The target was large ribosomal subunit protein eL33.

Target sequence: MAKGVVIQFRRGRKTYTPRHFLIEIGGLKSREEAKKWVGKIVRWKSSGKKEKVISGKISAPHGKKGVVRAIFERGLPGQAIGTEVEIDGT

Starting nanobody, numbered sequentially along the chain: EVQLVESGGGLVQAGGSLRLSCVASGISIDDLEMAWYRQPPGNERDWVATIYLKLIFYADSVKGRFTVSRDNAKNTLYLQMNSLEPEDTATYYCWDEDNDIWGQGTLVTVSS

Folding the sequences together gives this model.
């Protein structure tokens, strides 16, 4: 079980992409290392009284350093920025 | 110079099928995250599908009806659209997510 941090909602010009996010995973040094994470399940858990779990998958590397793209089942709330996600091995 | 050119759009009856093509030039698409988006008249571009390597994601509204595929030898991305509904009427765009390059779009009109 690995950890990542939601760093931002993905923003594209002229696009509506509420389920797409960037995740930081520490220690990744190259696109090839990041490719090994593609397809892994990510889970974001809310911190409220009733825990919500929103699942997604890592979809592709992003840039050169420790960042991957992920697509979630549903959009994450804005409060998710800066919070952890759990990443499952497959 | 990198270009994406969509084709295959047209007028189709509800329940029908179309296959869209996106031909890339100036770059190989085999190691790129590519996507299909659509823009209904008067609306924002909505995500339809994303493909990277062998992994494909679909918007809920098209799951089970649309299929993305890629032919790396032809440097072409496809969108097979089945069971079309009037709500699928839109200009369809392919997008190279890694380089932020869009095609010019191909219009799909689904009549009832």
């Amino acid at each position: 079980m690995a950890k990542g941090v939601v760093i931002q909602f993905r923003r594209g010009r002229k696009t509506y992409t509420p389920r797409h996010f960037l995740i930081e995973i520490g220690g990744l040094k190259s696109r090839e290392e990041a490719k090994k994470w593609v397809g892994k399940i990510v889970r974001w858990k809310s911190s409220g009284k009733k825990e919500k779990v929103i699942s997604g998958k890592i979809s592709a590397p992003h840039g050169k350093k420790g960042v991957v793209r992920a697509i979630f089942e549903r959009g994450l709330p804005g409060q998710a920025i800066g919070t952890e996600v759990e990443i499952d091995g497959t | 110079e990198v270009q994406l050119v969509e084709s295959g759009g047209g007028l189709v009856q509800a329940g029908g099928s179309l296959r869209l093509s996106c031909v890339a030039s100036g770059i190989s698409i085999d190691d790129l995250e590519m996507a299909w988006y659509r823009q209904p008249p008067g609306n924002e571009r909505d995500w339809v599908a994303t493909i990277y390597l062998k992994l494909i994601f679909y918007a809920d509204s098209v799951k089970g009806r649309f299929t993305v595929s890629r032919d790396n030898a032809k440097n072409t991305l496809y969108l097979q659209m089945n069971s079309l509904e009037p709500e699928d009427t839109a200009t369809y765009y392919c997008w190279d997510e890694d380089n932020d390059i869009w095609g010019q779009g191909t219009l799909v009109t689904v009549s009832s």

All structures and binding outcomes were computed, and none was measured.

## Candidate 1

The predicted effect of p.Asp31Glu+p.Tyr52Phe was strongly negative. In the parent, CDR1 Asp31 formed salt bridges with target Arg31 and Lys35, while CDR2 Tyr52 hydrogen-bonded to that arginine and lay against target Val38, Ala60 and Pro61. Lengthening the acid and removing the hydroxyl may have disturbed this arrangement, but no reliable complex emerged.

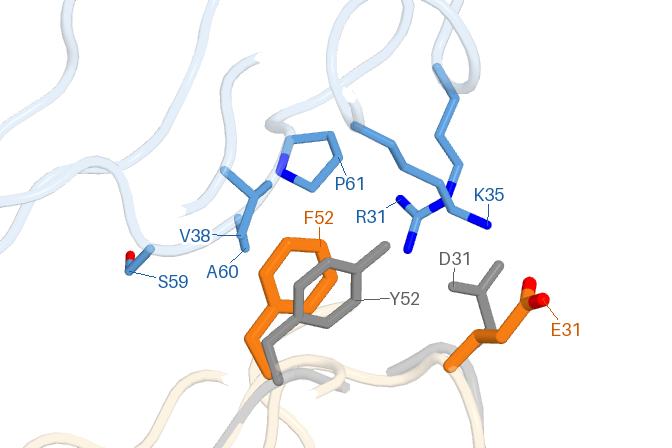
Close-up of p.Asp31Glu+p.Tyr52Phe on the parent's pose, with old side chains gray, new ones orange and target residues, including Arg31 and Lys35, blue. Throughout, dashed lines are the polar contacts of just the one model drawn; some don't hold up in repeat predictions, and the text doesn't count them.

## Candidate 2

With p.Glu33Pro+p.Ile56Glu, the predicted effect was positive, and this became the parent. CDR1 Pro33 still touched target Ala60 but gave up glutamate's bonds to target Arg10, Ser59 and Arg69. CDR2 position 56 made no consistent contact in either form. Binder Asp31 lost target Arg31, while binder Arg45, Leu53 and Leu55 gained contacts with target Lys14, Lys35 and Val38, respectively. The benefit could not be assigned to either mutation.

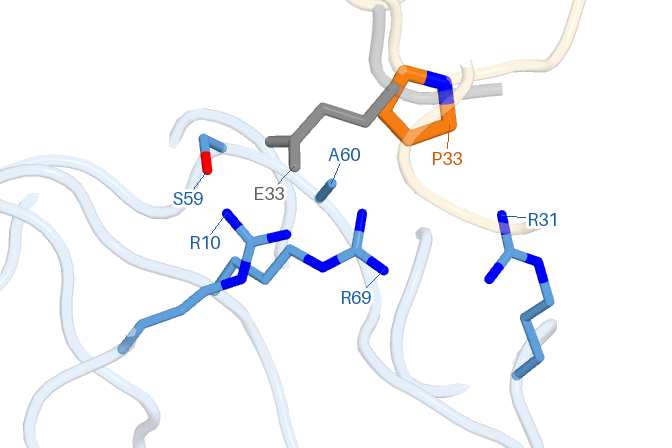
The p.Glu33Pro site with target Arg10, Ser59, Ala60 and Arg69.

## Candidate 3

In CDR2, p.Phe57Tyr+p.Tyr58Ile had a large negative predicted effect. Tyr57 preserved packing against target Lys57, Ser59 and Ile71 and added a hydrogen bond to the backbone of target Ile58. Binder position 58, however, lost its backbone hydrogen bond to target Arg19, possibly because the branched isoleucine shifted the chain.

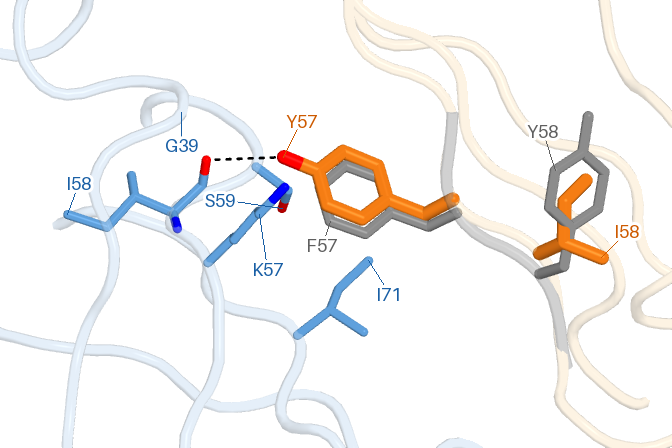
View of p.Phe57Tyr+p.Tyr58Ile near target Lys57, Ile58, Ser59 and Ile71.

## Candidate 4

The CDR3 pair p.Glu97Arg+p.Asp98Ser was strongly negative in the prediction. Parental Glu97 formed salt bridges with target Arg10 and Arg69, and Asp98 with target Arg31 and Arg69. No dependable pose remained, plausibly because two acids were removed and a positive charge faced these arginines.

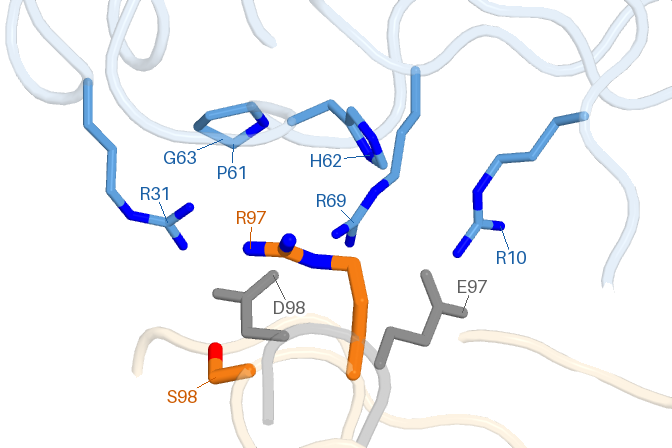
Overlay of p.Glu97Arg+p.Asp98Ser on the parent's pose, with target Arg10, Arg31 and Arg69.

## Candidate 5

For p.Tyr52Phe+p.Leu55Ser, the predicted effect was neutral, and the parent was retained. Phe52 kept the contacts with target Val38, Ala60 and Pro61 and also reached Lys35, suggesting that the hydroxyl was dispensable here. The smaller CDR2 Ser55 only grazed target Val38, while binder Asp31 regained its bonds to target Arg31.

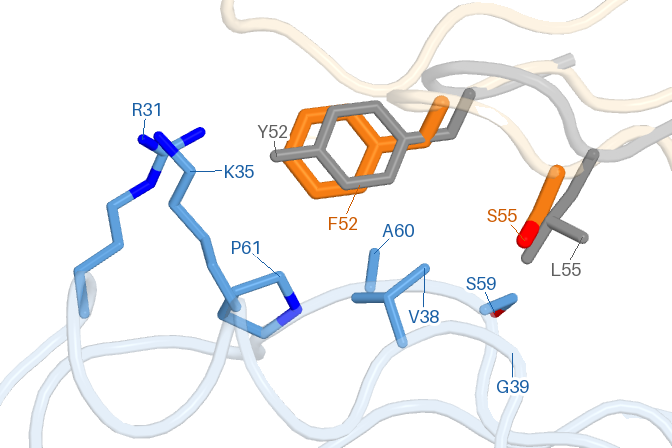
The p.Tyr52Phe+p.Leu55Ser sites with target Lys35, Val38, Ala60 and Pro61.

## Candidate 6

The predicted effect of p.Ile29Leu+p.Leu55Phe was negligible, leaving the parent in place. Neither residue at CDR1 position 29 consistently touched the target. Phe55 extended leucine's contact with target Val38 to Gly39, but the wider coverage brought no evident net benefit.

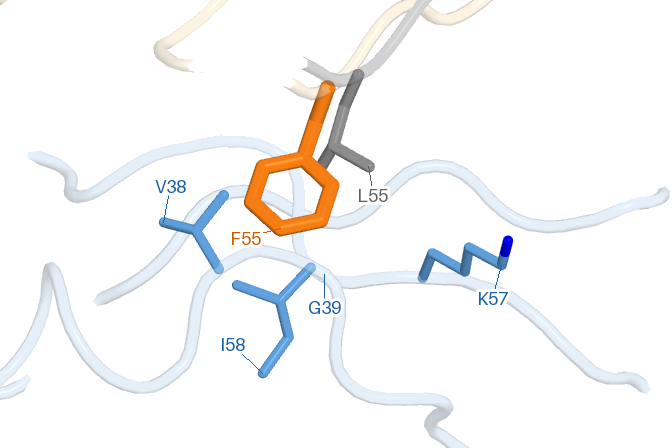
Close-up of p.Leu55Phe beside target Val38 and Gly39.

## Candidate 7

Introducing p.Tyr52Arg+p.Leu53Arg into CDR2 had a strongly negative predicted effect. Tyr52 had covered the nonpolar patch of target Val38, Ala60 and Pro61, and Leu53 had rested against target Lys35. No credible complex was obtained, perhaps because arginines suited neither the patch nor its basic surroundings.

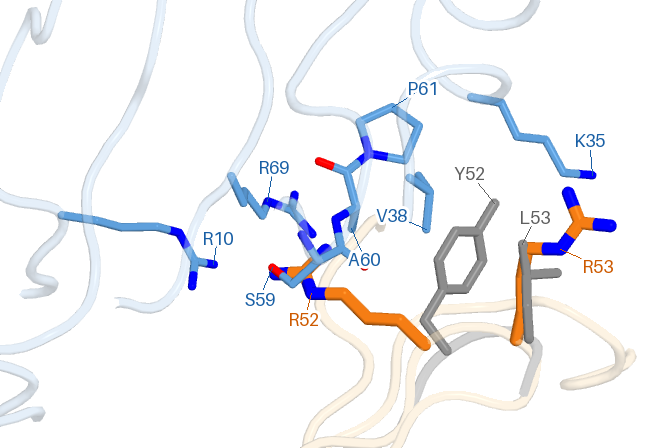
Overlay of p.Tyr52Arg+p.Leu53Arg on the parent's pose, with target Lys35, Val38 and Pro61.

## Candidate 8

The CDR2 combination p.Phe57Trp+p.Ala59Gly was predicted to be neutral and was not kept. Trp57 still lay against target Ser59 and Ile71 but lost Lys57, so a larger ring appeared to be tolerated. Gly59, like alanine, only brushed target Arg19.

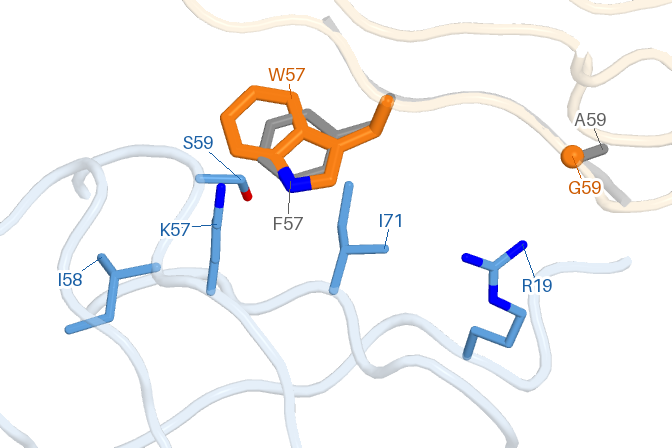
View of p.Phe57Trp+p.Ala59Gly with target Arg19, Lys57, Ser59 and Ile71.

## Candidate 9

A large negative effect was predicted for p.Tyr52Thr+p.Leu55Phe. Both parental residues had touched target Val38, and the mutant could not be placed reliably. Since candidate 6 had tolerated Phe55, suspicion fell on Thr52, which was probably too small to replace the ring across target Val38, Ala60 and Pro61.

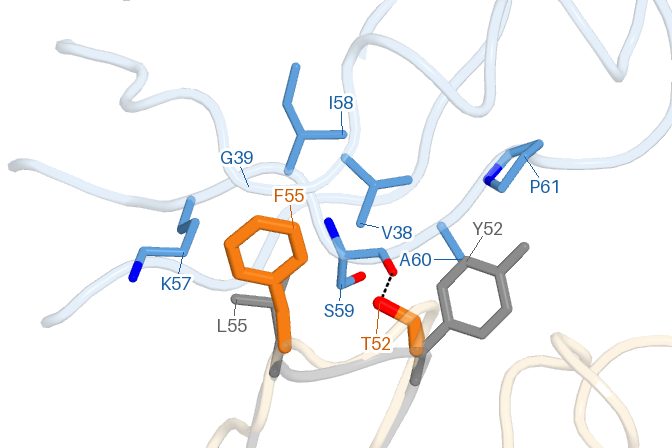
The p.Tyr52Thr+p.Leu55Phe sites with target Val38, Gly39, Ala60 and Pro61.

## Candidate 10

For p.Glu97Arg+p.Asp98Thr, the predicted effect was sharply negative. As in candidate 4, the acids paired with target Arg10, Arg31 and Arg69 were gone, and the pose was uncertain. Threonine did no better than serine, although the shared Arg97 may have masked any difference.

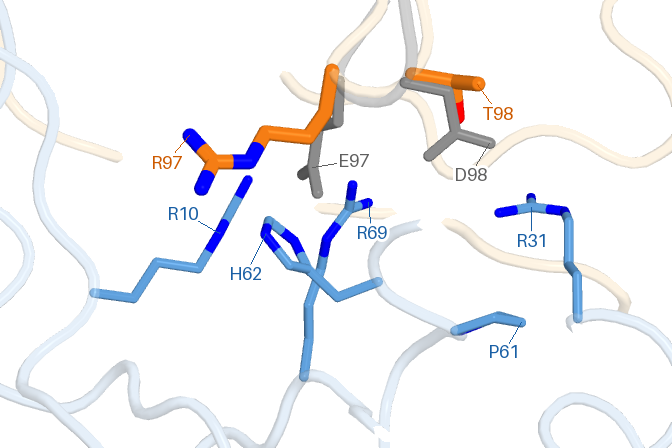
Overlay of p.Glu97Arg+p.Asp98Thr on the parent's pose, with target Arg10, Arg31 and Arg69.

## Candidate 11

The pair p.Asp31Phe+p.Tyr52Phe gave a strongly negative predicted effect. No trustworthy pose was found. Binder Phe31 could not replace aspartate's salt bridge to target Lys35, and candidate 5 had tolerated Phe52 on the nonpolar patch, making position 31 the likelier cause.

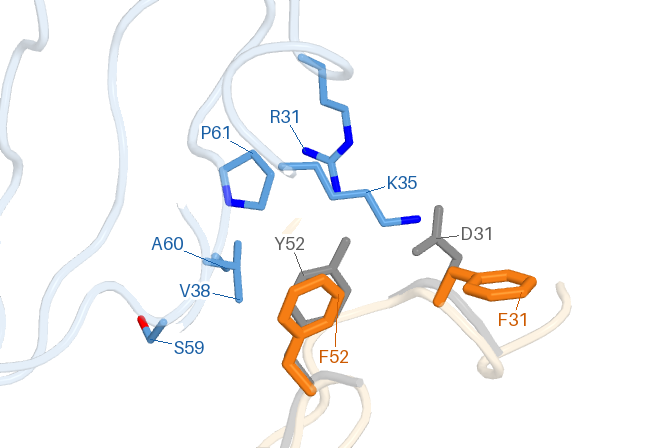
Overlay of p.Asp31Phe+p.Tyr52Phe on the parent's pose, with target Arg31, Lys35 and Val38.

## Candidate 12

Combining p.Pro33Glu+p.Leu55Tyr had a negative predicted effect. Binder Glu33 kept contact with target Ala60 and restored bonds to target Ser59 and Arg69. Binder Tyr55 covered target Val38 and Gly39 and hydrogen-bonded to the valine's backbone. These gains did not explain the decline, though stripping water from polar groups can cost more than their bonds return.

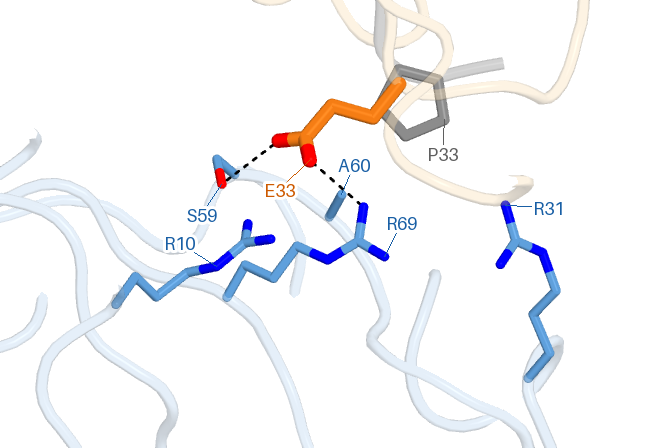
Close-up of p.Pro33Glu with target Ser59, Ala60 and Arg69.

## Candidate 13

The predicted effect of p.Tyr52Arg+p.Phe57Trp was markedly negative. Both CDR2 rings, which had lain against target residues including Pro61 and Ile71, were replaced, and no reliable complex resulted. Candidate 8 had accommodated Trp57, so the charged Arg52 at the nonpolar patch was the more probable problem.

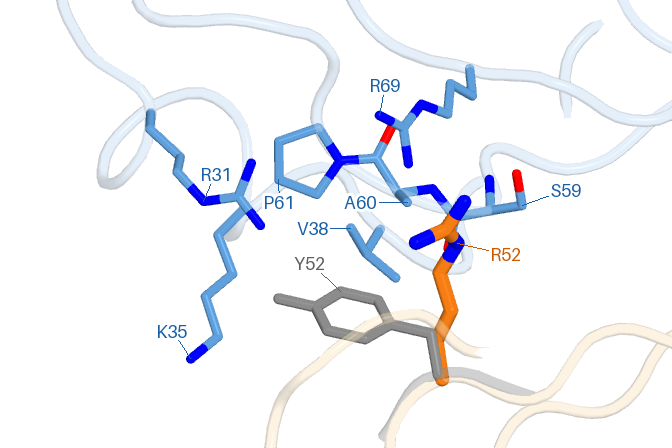
Overlay of p.Tyr52Arg on the parent's pose, with target Val38, Ala60 and Pro61.

## Candidate 14

With p.Leu55Arg+p.Tyr58Phe, the prediction was strongly negative. Binder Arg55 kept contact with target Val38, bonded to its backbone and reached Gly39, but added positive charge against a basic target. Binder Phe58 lost the backbone hydrogen bond to target Arg19, echoing candidate 3. Either change could have contributed.

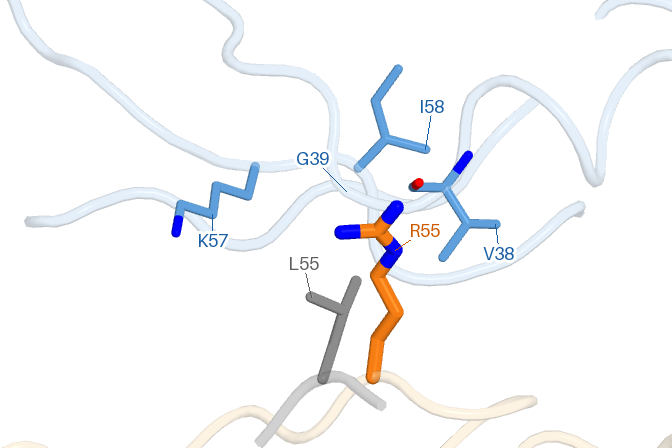
View of p.Leu55Arg beside target Val38, Gly39 and Lys57.

## Candidate 15

The mutations p.Phe57Asp+p.Asp98Gln produced a large negative predicted effect. Binder Asp57 touched only target Ile71, giving up the ring's contacts with Lys57 and Ser59. Binder Gln98 offered a hydrogen bond to target Arg31 in place of salt bridges to Arg31 and Arg69. Framework Asp60 also lost target Arg19, so packing and charge pairing both appeared to suffer.

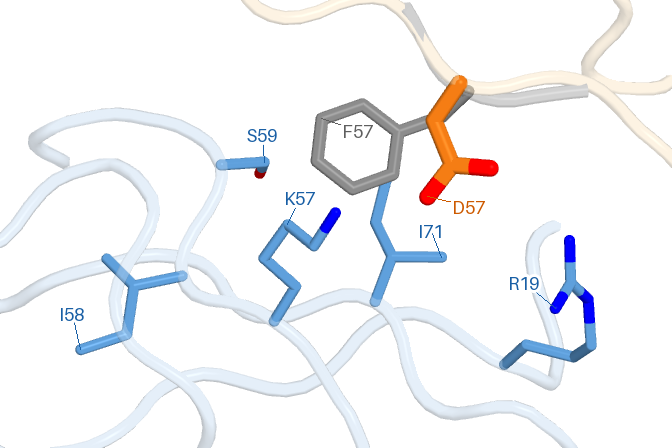
The p.Phe57Asp site with target Lys57, Ser59 and Ile71.

## Candidate 16

A strongly negative effect was computed for p.Asp31Trp+p.Ala59Gln. A bulky ring replaced the acid paired with target Lys35, and a longer side chain replaced an alanine that had scarcely reached target Arg19. The pose was unresolved. The result resembled candidate 11, although binder Gln59 may also have contributed.

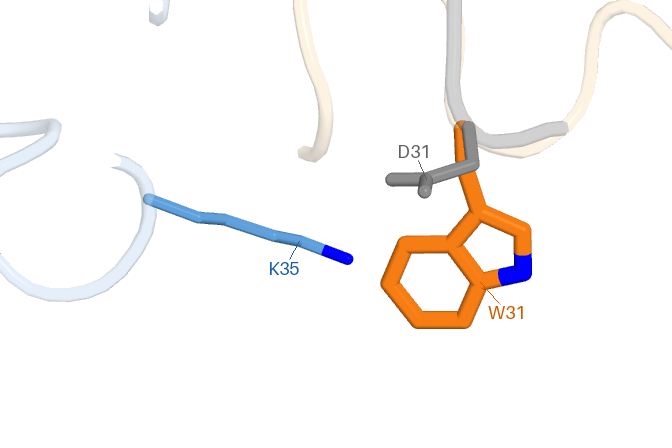
Overlay of p.Asp31Trp on the parent's pose, with target Lys35.

## Candidate 17

For p.Pro33Ser+p.Trp95Glu, the predicted effect was positive, and this became the parent. Binder Ser33 only grazed target Ala60 and Arg69, and CDR3 Glu95, like tryptophan, hardly touched target Arg10. Binder Asp31 regained its bonds to target Arg31 and framework Arg45 gained target Thr15, while binder Leu53 lost target Lys35. Added negative charge or a subtle repositioning may have helped, but neither mutation was tested alone.

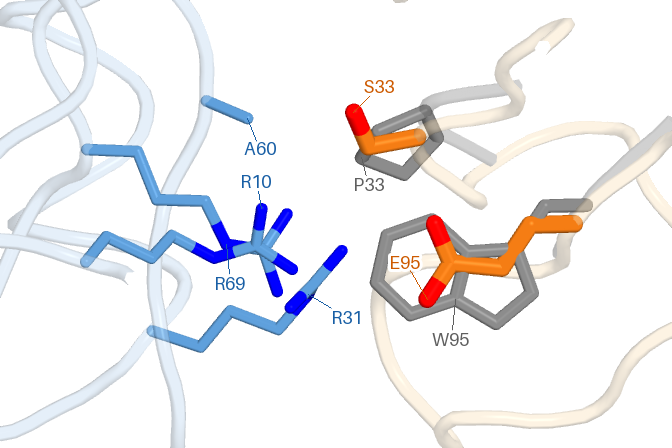
Close-up of p.Pro33Ser+p.Trp95Glu with target Arg10, Ala60 and Arg69.

## Candidate 18

Against this parent, p.Ser33Gly+p.Tyr52Phe was negative in the prediction. Binder Gly33 lost serine's faint contact with target Ala60, while Phe52 kept the nonpolar patch and added target Lys35. These small differences did not explain the result, though glycine may have loosened CDR1.

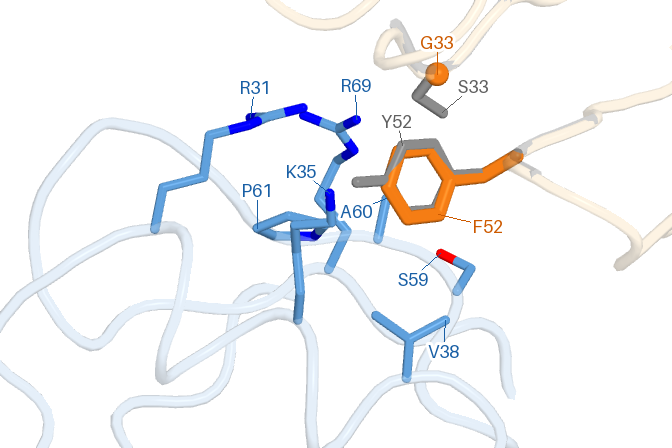
View of p.Ser33Gly+p.Tyr52Phe with target Lys35, Val38, Ala60 and Arg69.

## Final design and target preferences

Candidate 17 was the best overall, carrying p.Glu33Ser+p.Ile56Glu+p.Trp95Glu relative to the start. Its predicted improvement was large, and confidence in the modelled interface was moderate.

Final sequence: EVQLVESGGGLVQAGGSLRLSCVASGISIDDLSMAWYRQPPGNERDWVATIYLKLEFYADSVKGRFTVSRDNAKNTLYLQMNSLEPEDTATYYCEDEDNDIWGQGTLVTVSS

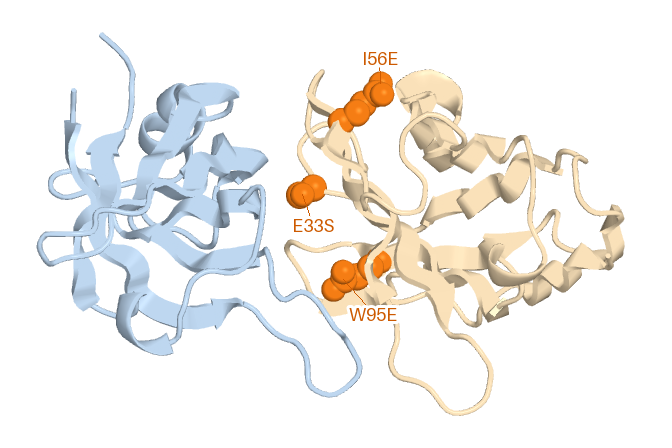
The final complex, with the target pale blue, the binder pale orange and side chains that differ from the start as orange spheres.

The predictions favored acids facing the target's basic residues. Binder Asp31 paired with Arg31 and Lys35, Asp60 with Arg19, Glu97 with Arg10, and Asp98 with Arg31 and Arg69. They also favored aromatic rings at binder position 52, over target Val38, Ala60 and Pro61, and at position 57, over target Ser59 and Ile71. Framework Tyr37, Glu44, Arg45, Trp47 and Trp102, which were never varied, completed the interface along target Lys14 to Thr17, His20 and Ile71.

Serine or proline at binder position 33 accompanied better predictions than glutamate, and position 55 tolerated leucine, serine or phenylalanine. The predictions disfavored candidates that replaced Asp31, Tyr58 or the Glu97 and Asp98 pair, removed the ring at 52 or 57, or added arginine to the binding loops. Because mutations came in pairs, these preferences remained inferences, and extra contacts did not reliably improve predicted binding.